# Substitutions in a nanobody designed against a YopX domain protein

The target was a YopX protein domain-containing protein from Bacillota.

Target sequence: MRMKTGKYYIGDPCYVVEDQNDWIKLLEDTNYFENKNQSYKGQPIYCGGTAYGDGCYESNKGKCYGVDAGLLGIMPVEVIDIPETEAEFLGSIETFDKDFDVEIGKGLFIFGDIIIDTRE

Starting nanobody, numbered sequentially along the chain: QVQLVESGGGLVQAGGSLRLSCVVSGSVDRIIYMGWYRQAPGKQRELVAAITENDVTKYVDSVKGRFTISKDNAKKTVYLQMNSLKPEDTADYFCNLEYNDDGWESVWGQGTQVTVSS

Folding the sequences together gives this model.
């Protein structure tokens, strides 16, 4: 999946979708994040399940990502429900200065130059 | 059907070097990720090094500065250059391939043994 240059939240989406009705709708619209094409508030997102559910998973950049819904994903900062200054402590805020590829499968998460392998 | 063939393992003295190779056999449209994992007796499998189609890499901390992952797309081969080997590096080393050809597929090699003597 190809994402546009811009600013993104990477982390568990449960931390940044505050309204429970929005959360339920997101789960329904994405088929519990199993759909290849995912969107939230009119913007492309991509989220998926971790191999072992909840935990803390380290990226190739040394950041540990806390997970409470068994999920990790990437969402444009324009669609998250909390301030970036809060979100950066729950996941990371990343700026991509070119279009980049995202891939999720079998507990492996690739967001441009960020690799999170939840199978280890 | 897609298979992985590892080679380059063996017995080496501490401080020595080995180069592992993993060749992808069969038709694969798009390789997303290749990695080297290792497992010592009685331990869980751990990532050693990985490389994506866009040459993004990840290493476990214990091998940084000593091991280098690389690939040759024309040969469908991934390499692990292992320098300054330690007895703690003794393990079975497994190649992993993740690709998406009308669905995400995960393939593992049979392993190649690396033994580092002191």
């Amino acid at each position: 999946m190809r994402m546009k240059t811009g600013k993104y939240y990477i982390g568990d989406p449960c931390y940044v979708v505050e309204d429970q009705n929005d959360w339920i709708k997101l789960l329904e619209d994405t088929n519990y994040f199993e759909n290849k094409n995912q969107s939230y508030k009119g913007q492309p997102i991509y989220c998926g399940g971790t191999a072992y559910g909840d935990g803390c998973y380290e990226s190739n950049k040394g950041k540990c990502y806390g997970v409470d819904a068994g999920l990790l994903g990437i969402m444009p900062v324009e669609v998250i429900d909390i301030p970036e200054t809060e979100a950066e402590f729950l996941g990371s805020i990343e700026t991509f200065d070119k279009d980049f590829d995202v891939e999720i499968g079998k507990g492996l998460f690739i967001f441009g130059d960020i690799i999170i392998d939840t199978r280890e | 059907q897609v298979q992985l063939v590892e080679s380059g393992g063996g017995l080496v003295q501490a401080g020595g070097s080995l180069r592992l190779s993993c060749v992808v056999s069969g038709s694969v449209d798009r390789i997303i990720y290749m990695g080297w994992y290792r497992q010592a007796p009685g331990k869980q499998r751990e990532l050693v090094a990985a490389i994506t189609e866009n040459d993004v890499t990840k290493y476990v901390d214990s091998v940084k500065g000593r091991f280098t992952i690389s690939k040759d797309n024309a040969k469908k081969t991934v390499y692990l250059q292992m320098n300054s080997l330690k007895p703690e590096d003794t393990a079975d080393y497994f190649c992993n391939l993740e690709y998406n050809d009308d669905g995400w597929e995960s393939v593992w090699g049979q392993g190649t043994q690396v033994t580092v003597s002191s």

All structures and binding changes described here were computational predictions for each variant, and none was measured.

## Step 1: Asn54Tyr, Lys58Thr, Glu98Gln

With Asn54Tyr, Lys58Thr and Glu98Gln, predicted binding was far worse than for the starting design, which remained the baseline. In the binder's CDR2, Asn54 had hydrogen-bonded to target Asp101, and Lys58 had formed a salt bridge with target Glu120. In CDR3, Glu98 had paired with target Arg119. The variant could not be placed reliably, so removal of these polar links was only a possible explanation.

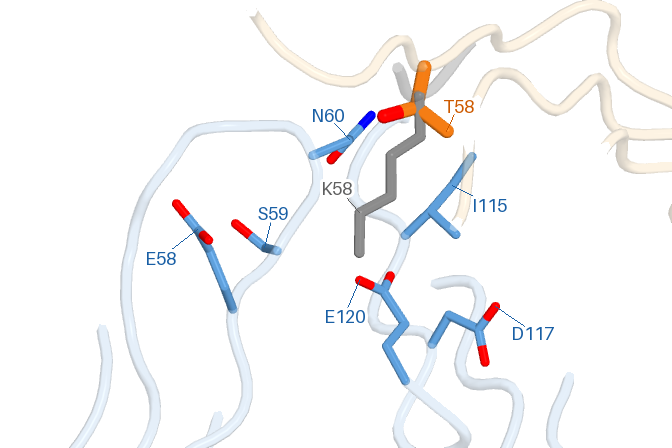
Lys58Thr near target Glu58, Asn60, Ile115 and Glu120, with the old side chain in gray, the new in orange and target residues in blue. Each close-up shows one of several predicted models, with close polar atoms joined by dashes; some don't hold up in repeat predictions, and the text doesn't count them.

## Step 2: Arg30Gly, Glu98Asp, Trp104Tyr

The binder with Arg30Gly, Glu98Asp and Trp104Tyr was predicted to underperform the baseline. Gly30 in CDR1 gave up the salt bridge to target Glu103, whereas Asp98 still reached target Arg119. In CDR3, Tyr104 covered target Ile104 to Lys106 and hydrogen-bonded to the Gly105 backbone, but lacked tryptophan's contact with Glu103. Reduced contact with that glutamate may have contributed, as may the loss of binder Asn54's hydrogen bond.

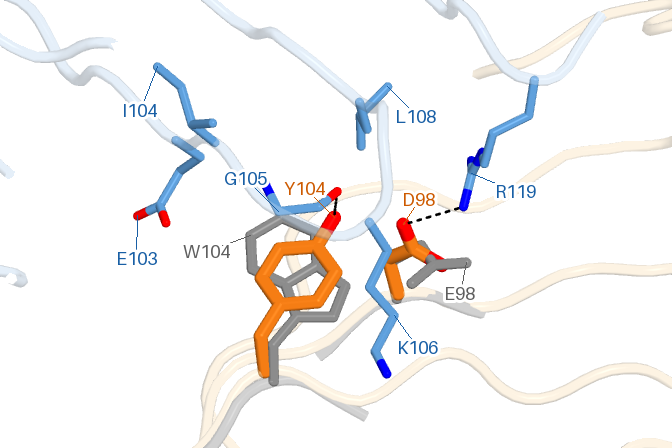
Trp104Tyr and Glu98Asp beside target Glu103 to Lys106, Leu108 and Arg119.

## Step 3: Ile32Leu, Asn54Arg, Ser106Asp

The Ile32Leu, Asn54Arg, Ser106Asp variant was expected to bind far less avidly than the baseline. Binder Ile32 in CDR1 had rested against target Glu103, Asn54 had bonded to target Asp101, and Ser106 in CDR3 had only grazed target Arg119. No dependable complex emerged to show which replacement was responsible.

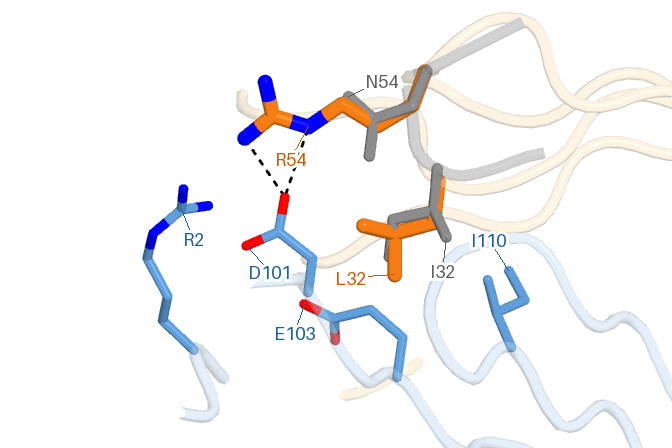
Asn54Arg and Ile32Leu near target Asp101, Glu103 and Ile110.

## Step 4: Tyr33Leu, Lys58Leu

Modelled engagement of the target by the Tyr33Leu, Lys58Leu variant intensified, and it became the baseline. Leu33 in CDR1 kept contact with target Leu108 but not Ile110 or Asp117. Leu58 stayed against target Asn60 and Ile115 without lysine's bonds to target Glu120 and the Glu58 backbone. Binder Leu47 and Trp104 gained packing against target Glu120 and Leu108, respectively, while framework Tyr37 lost its bonds to target Asp117 and Arg119. Binder Glu53 also no longer lay near the like-charged target Glu103. Added packing and reduced repulsion may have outweighed the lost polar bonds.

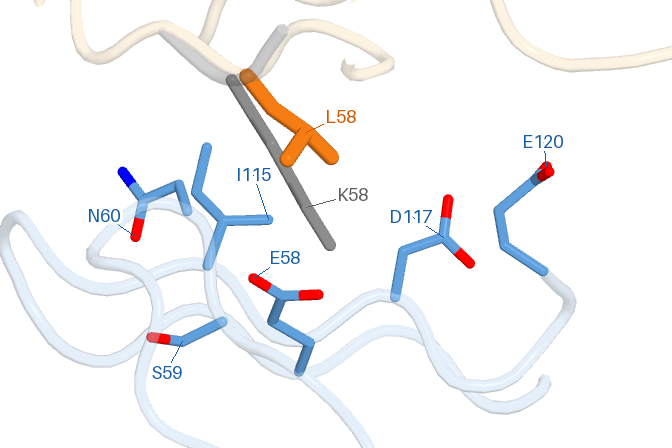
Lys58Leu among target Glu58, Asn60, Ile115 and Glu120.

## Step 5: Val56Asn, Glu98Asp

The Val56Asn, Glu98Asp variant's predicted engagement faded sharply relative to the new baseline. Val56 in CDR2 had lain against target Asp113 and Ile115. Asparagine kept the former and bonded to the target Gly112 backbone, but left Ile115. Since Asp98 retained the salt bridge to target Arg119, the lost nonpolar contact was a plausible cause, although the shorter acid could also have mattered.

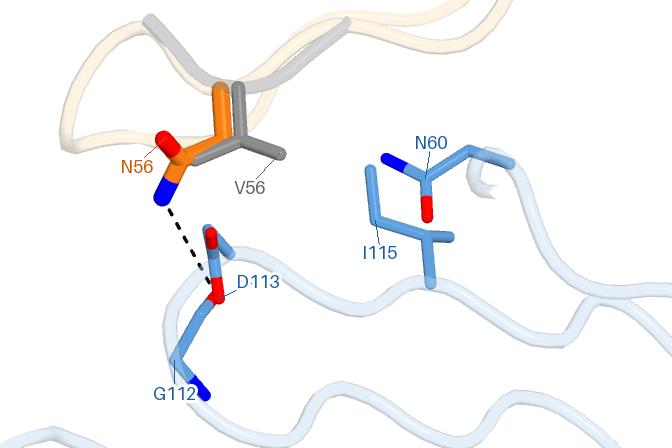
Val56Asn beside target Gly112, Asp113 and Ile115.

## Step 6: Leu33Val, Thr52Asn, Glu98Arg

The sequence containing Leu33Val, Thr52Asn and Glu98Arg was computed to bind much more loosely than the baseline. Leu33 had contacted target Leu108, and Thr52 in CDR2 had contacted target Ile110 and Ile115. The new arrangement was uncertain, but reversing the charge at binder position 98 would be expected to turn attraction to target Arg119 into repulsion.

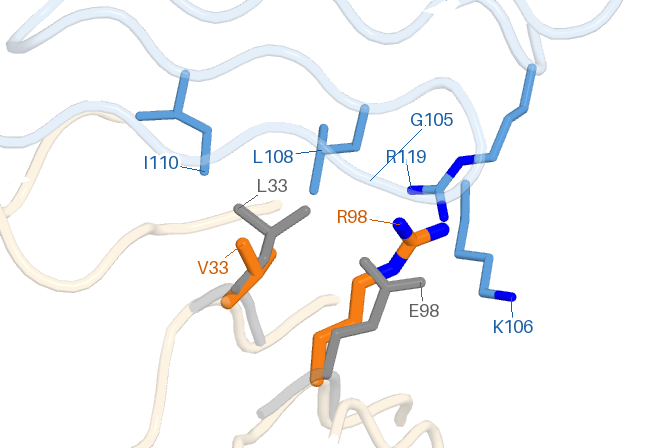
Glu98Arg and Leu33Val overlaid on the baseline pose, near target Leu108, Ile110 and Arg119.

## Step 7: Leu58Asp, Glu98Lys

Against the baseline, Leu58Asp with Glu98Lys gave far worse predicted binding, and no trustworthy orientation was found. Aspartate put a charge where leucine had met target Asn60 and Ile115, while lysine replaced the acidic partner of target Arg119 with a base. Either could have disrupted the interface.

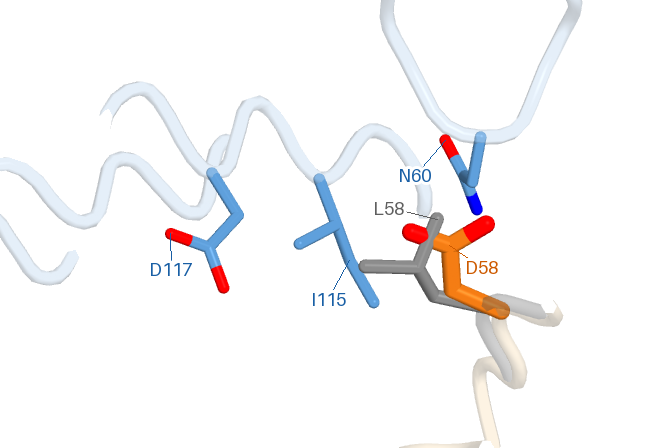
Leu58Asp overlaid on the baseline pose, near target Asn60, Ile115 and Asp117.

## Step 8: Arg30Leu, Leu33Phe, Thr52Val

The binder with Arg30Leu, Leu33Phe and Thr52Val fell far short of the baseline in predicted binding. Leu30 could not maintain the salt bridge to target Glu103. Phe33 extended from target Leu108 to Ile110 and Ile115, while Val52 kept only Ile110. The binder shifted, and its Thr57 in CDR2 lost a backbone hydrogen bond to target Asn60. The ring's broader contact apparently did not offset these losses.

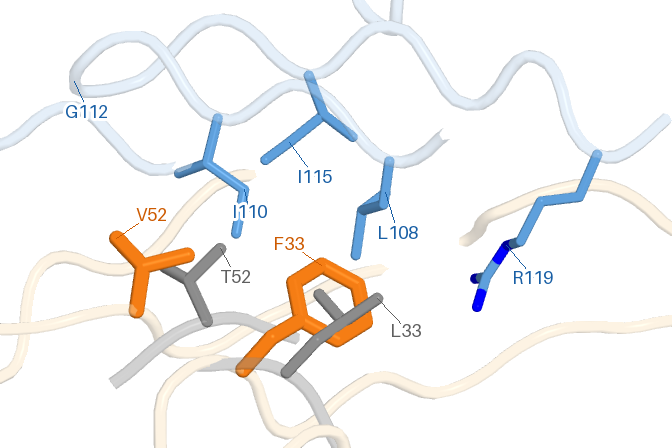
Leu33Phe and Thr52Val beside target Leu108, Ile110 and Ile115.

## Step 9: Leu33Ile, Val56Ile

The Leu33Ile, Val56Ile variant was predicted to bind much less avidly than the baseline. Leu33 had touched target Leu108, and Val56 target Asp113 and Ile115, but the variant had no well-defined placement. Both substitutions preserved hydrophobicity, which suggested sensitivity to branching at position 33, bulk at position 56, or both.

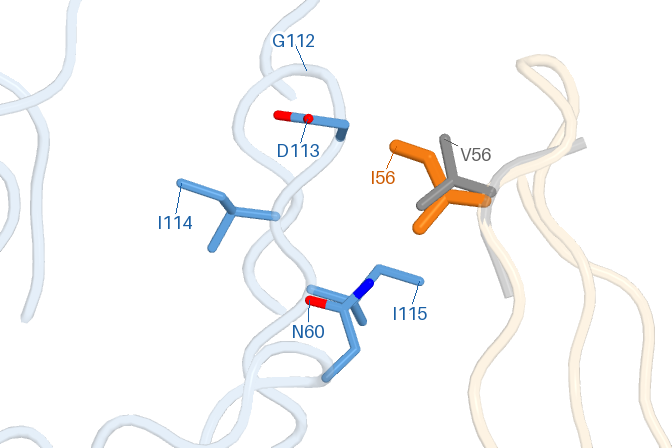
Val56Ile overlaid on the baseline pose, near target Asn60 and Gly112 to Ile115.

## Step 10: Leu33Tyr, Trp104Thr

Computed engagement by the Leu33Tyr, Trp104Thr variant waned greatly from the baseline, leaving its contacts unresolved. Trp104 had spanned target Ile104, Gly105, Lys106 and Leu108, a surface too broad for threonine. Because the starting design had accommodated Tyr33, removal of the indole ring seemed the likelier cause.

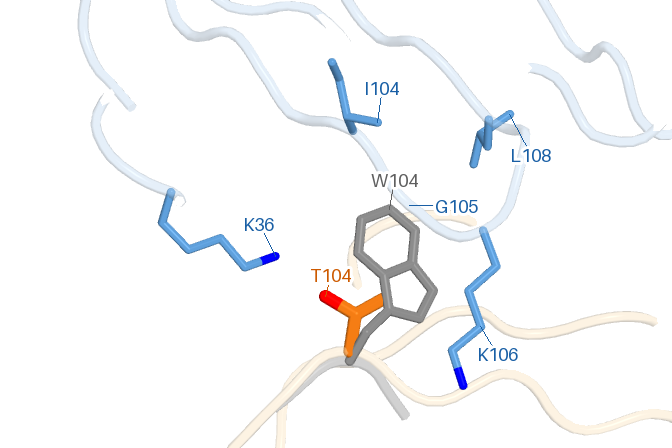
Trp104Thr near target Ile104, Gly105, Lys106 and Leu108.

## Step 11: Thr57Ile, Leu58Met

The Thr57Ile, Leu58Met variant's modelled engagement faded far below that of the baseline. Ile57 preserved the backbone bond to target Asn60, Met58 still lay against target Asn60 and Ile115, and binder Tyr37 regained its hydrogen bonds. The contacts did not explain the decline.

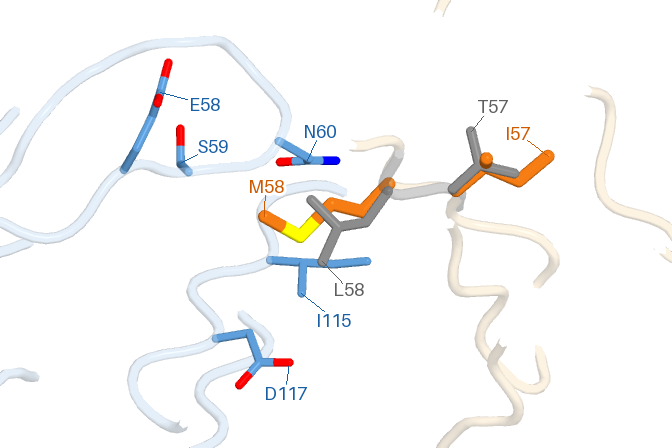
Leu58Met and Thr57Ile beside target Asn60, Ile115 and Asp117.

## Step 12: Asn54Asp, Thr57Arg

The sequence containing Asn54Asp and Thr57Arg was predicted to bind far more loosely than the baseline. Asn54 had only brushed target Asp101, but aspartate placed a like charge beside it. Arg57 kept the backbone bond to target Asn60. Repulsion was a reasonable explanation, and the return of binder Tyr37's hydrogen bonds again brought no rescue.

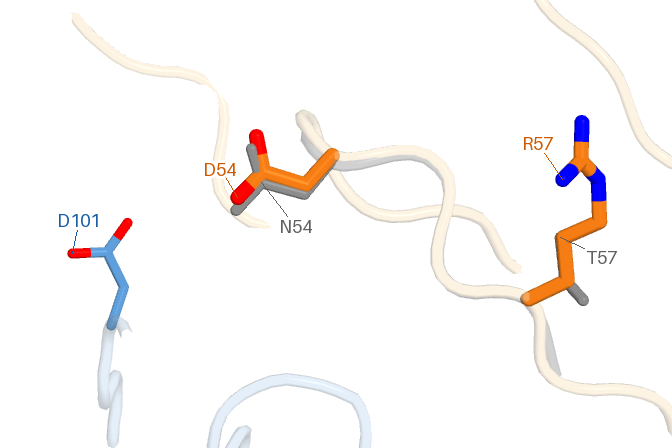
Thr57Arg and Asn54Asp shown with target Asp101.

## Step 13: Ile32His, Thr57Val, Leu58Asn

Ile32His, Thr57Val and Leu58Asn together made computed binding far worse than the baseline and yielded no credible complex. Polar side chains replaced those that had packed against target Glu103 (Ile32) and target Asn60 and Ile115 (Leu58). This may have weakened packing, although an effect of Val57 could not be separated.

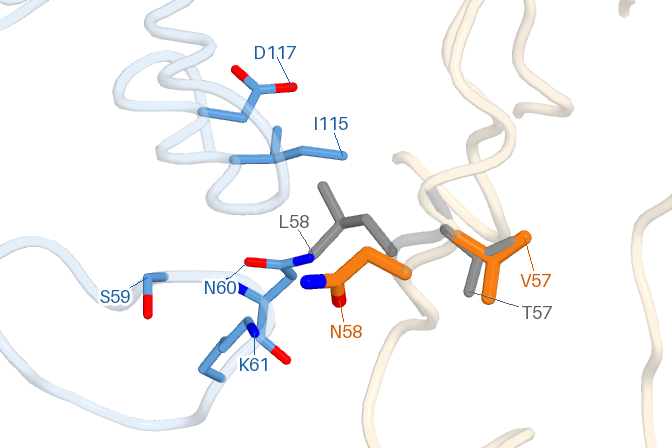
Leu58Asn and Thr57Val overlaid on the baseline pose, near target Asn60, Ile115 and Asp117.

## Step 14: Thr57Val, Leu58Ile

The binder with Thr57Val and Leu58Ile was expected to underperform the baseline. It settled in a shifted position, where Val57 lacked the backbone bond to target Asn60 and Ile58 added contact with target Asp113. Binder Leu33 moved from target Leu108 to Ile110, and Leu47 left target Glu120. Valine has the same backbone as threonine, so the broken bond probably reflected the shift.

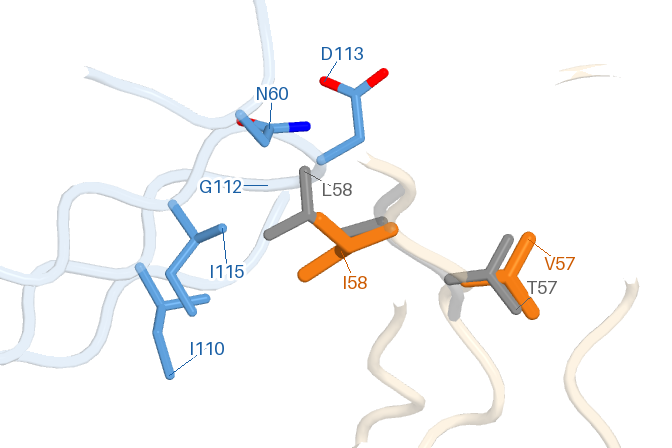
Leu58Ile and Thr57Val near target Asn60, Asp113 and Ile115, with the baseline binder overlaid on the new pose.

## Step 15: Thr52Tyr, Thr57Phe, Leu58Ile

The Thr52Tyr, Thr57Phe, Leu58Ile variant was predicted to bind far less avidly than the baseline. Tyr52 reached target Leu108 as well as Ile110 and Ile115, but binder Leu33 lost its own contact there. Ile58 retained leucine's partners, Phe57 lost the bond to target Asn60, and binder Glu53 again approached target Glu103. The added rings may have displaced useful contacts.

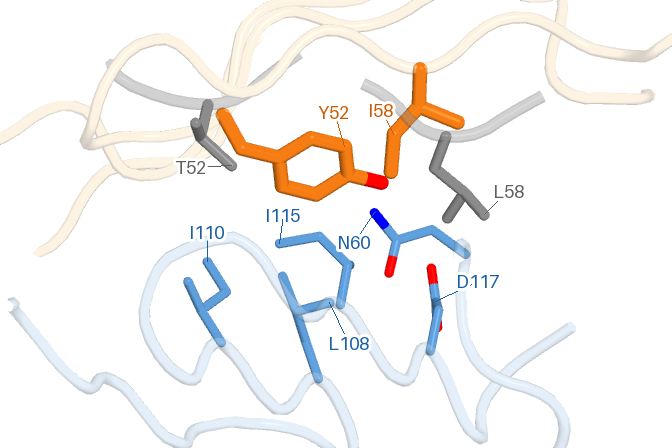
Thr52Tyr and Leu58Ile beside target Asn60, Leu108, Ile110 and Ile115.

## Step 16: Arg30Lys, Val56Ala, Asn100Asp

Predicted engagement by the Arg30Lys, Val56Ala, Asn100Asp variant intensified, and all three substitutions entered the baseline. Lys30 conserved the salt bridge to target Glu103, and Ala56 still met target Asp113 and Ile115. Position 100 in CDR3 made no persistent contact before or after. The unchanged partners left the gain unexplained, although a preference for a small nonpolar residue at position 56 would fit steps 5 and 9.

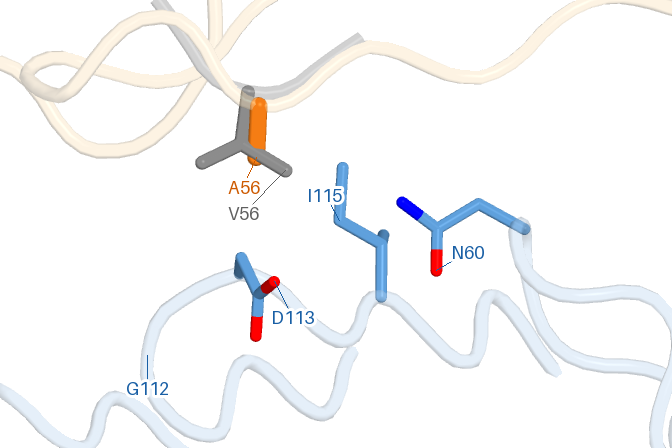
Val56Ala beside target Gly112, Asp113 and Ile115.

## Step 17: Ile32Gln, Trp104Tyr

The Ile32Gln, Trp104Tyr variant's computed engagement faded steeply from the new baseline, and its orientation was uncertain. Ile32 had only skimmed target Glu103, Leu108 and Ile110, whereas Trp104 had covered target Ile104 to Lys106 and Leu108. As in step 2, the smaller ring may have been insufficient, but glutamine could have shared responsibility.

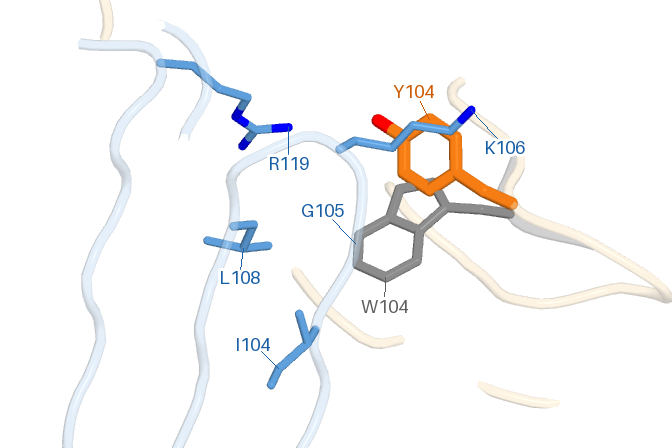
Trp104Tyr overlaid on the baseline pose, near target Ile104 to Lys106 and Leu108.

## Step 18: Asp29Glu, Leu33Tyr, Asp102Gly

The sequence containing Asp29Glu, Leu33Tyr and Asp102Gly was predicted to bind more tightly than the baseline and replaced it. The restored Tyr33 kept contact with target Leu108, added Ile115 and Asp117, and hydrogen-bonded to the latter. Binder Leu47 gained a backbone hydrogen bond to target Glu120. Positions 29 (CDR1) and 102 (CDR3) made no lasting target contact in either form. Tyrosine offered the most visible explanation, but indirect effects of the other substitutions remained possible.

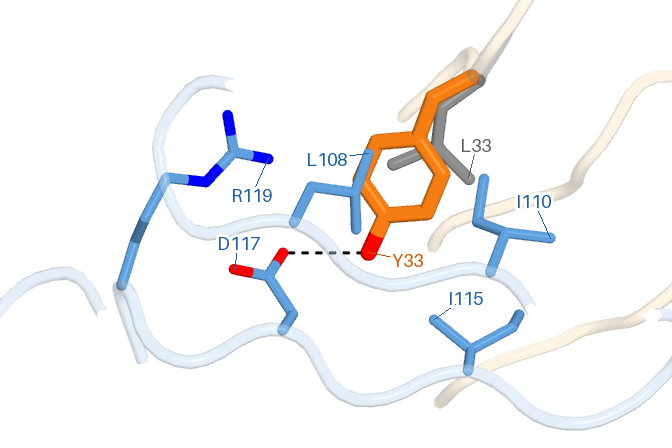
Leu33Tyr among target Leu108, Ile110, Ile115 and Asp117.

## Step 19: Tyr33Leu, Asn54Tyr, Leu58Tyr

With Tyr33Leu, Asn54Tyr and Leu58Tyr, modelled binding was far worse than the baseline. The substitutions removed the hydroxyl bonded to target Asp117 and introduced large rings where Asn54 had grazed target Asp101 and Leu58 had met target Asn60 and Ile115. Crowding was conceivable, but no reliable structure supported it.

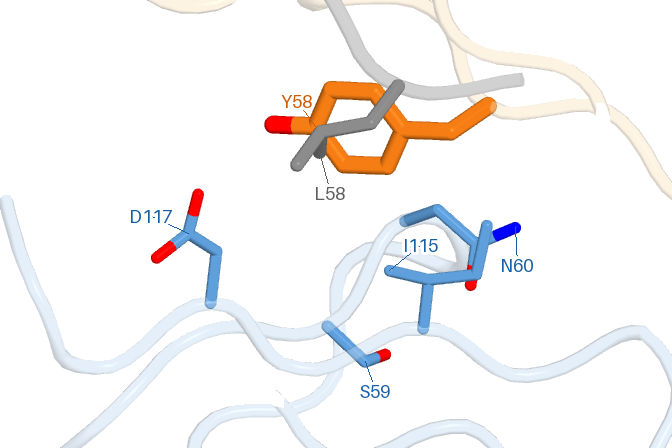
Leu58Tyr near target Asn60, Ile115 and Asp117.

## Resulting design

The best design was that of step 18, with predicted binding far better than the start and a confidently modelled interface. It carried Asp29Glu, Arg30Lys, Val56Ala, Lys58Leu, Asn100Asp and Asp102Gly, while position 33 had returned to tyrosine.

Final sequence: QVQLVESGGGLVQAGGSLRLSCVVSGSVEKIIYMGWYRQAPGKQRELVAAITENDATLYVDSVKGRFTISKDNAKKTVYLQMNSLKPEDTADYFCNLEYDDGGWESVWGQGTQVTVSS

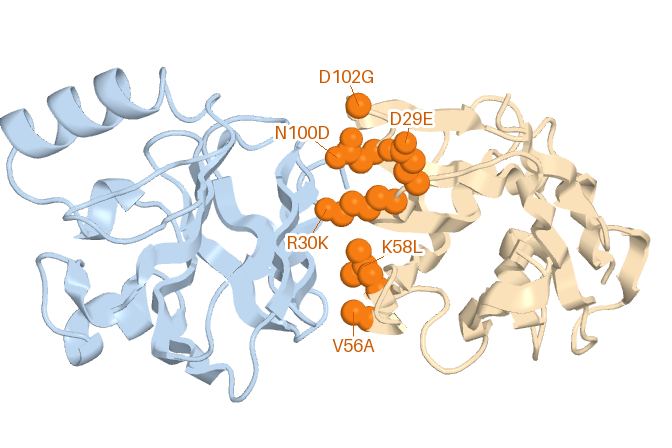
The final complex, with the target in pale blue, the binder in pale orange and side chains that differ from the start as orange spheres.

## What the predictions favored

Because substitutions always came in groups, preferences at single positions were inferred. The predictions favored closely fitted packing over the target's strand residues Leu108, Ile110 and Ile115. The binder supplied this through tyrosine or leucine at 33, threonine at 52, a small nonpolar residue at 56 and leucine at 58, while the large ring of Trp104 covered target Ile104 to Lys106 and Leu108.

Around this patch, the favored binder had a positive charge at 30 and isoleucine at 32 for target Glu103, and glutamate at 98 for target Arg119. Its Thr57 and Leu47 made backbone hydrogen bonds to target Asn60 and Glu120, respectively.

The predictions disfavored variants that neutralized or reversed the binder's charge at 98, removed it at 30, shrank Trp104, placed an acid beside target Asp101, or enlarged the CDR2 residues at 52, 54, 56 and 57. Even isoleucine and methionine at 58 appeared only in variants predicted to bind more weakly. Extra hydrogen bonds or hydrophobic bulk did not suffice, and the predictions instead favored a compact CDR2, tryptophan at 104 and intact salt bridges to target Glu103 and Arg119.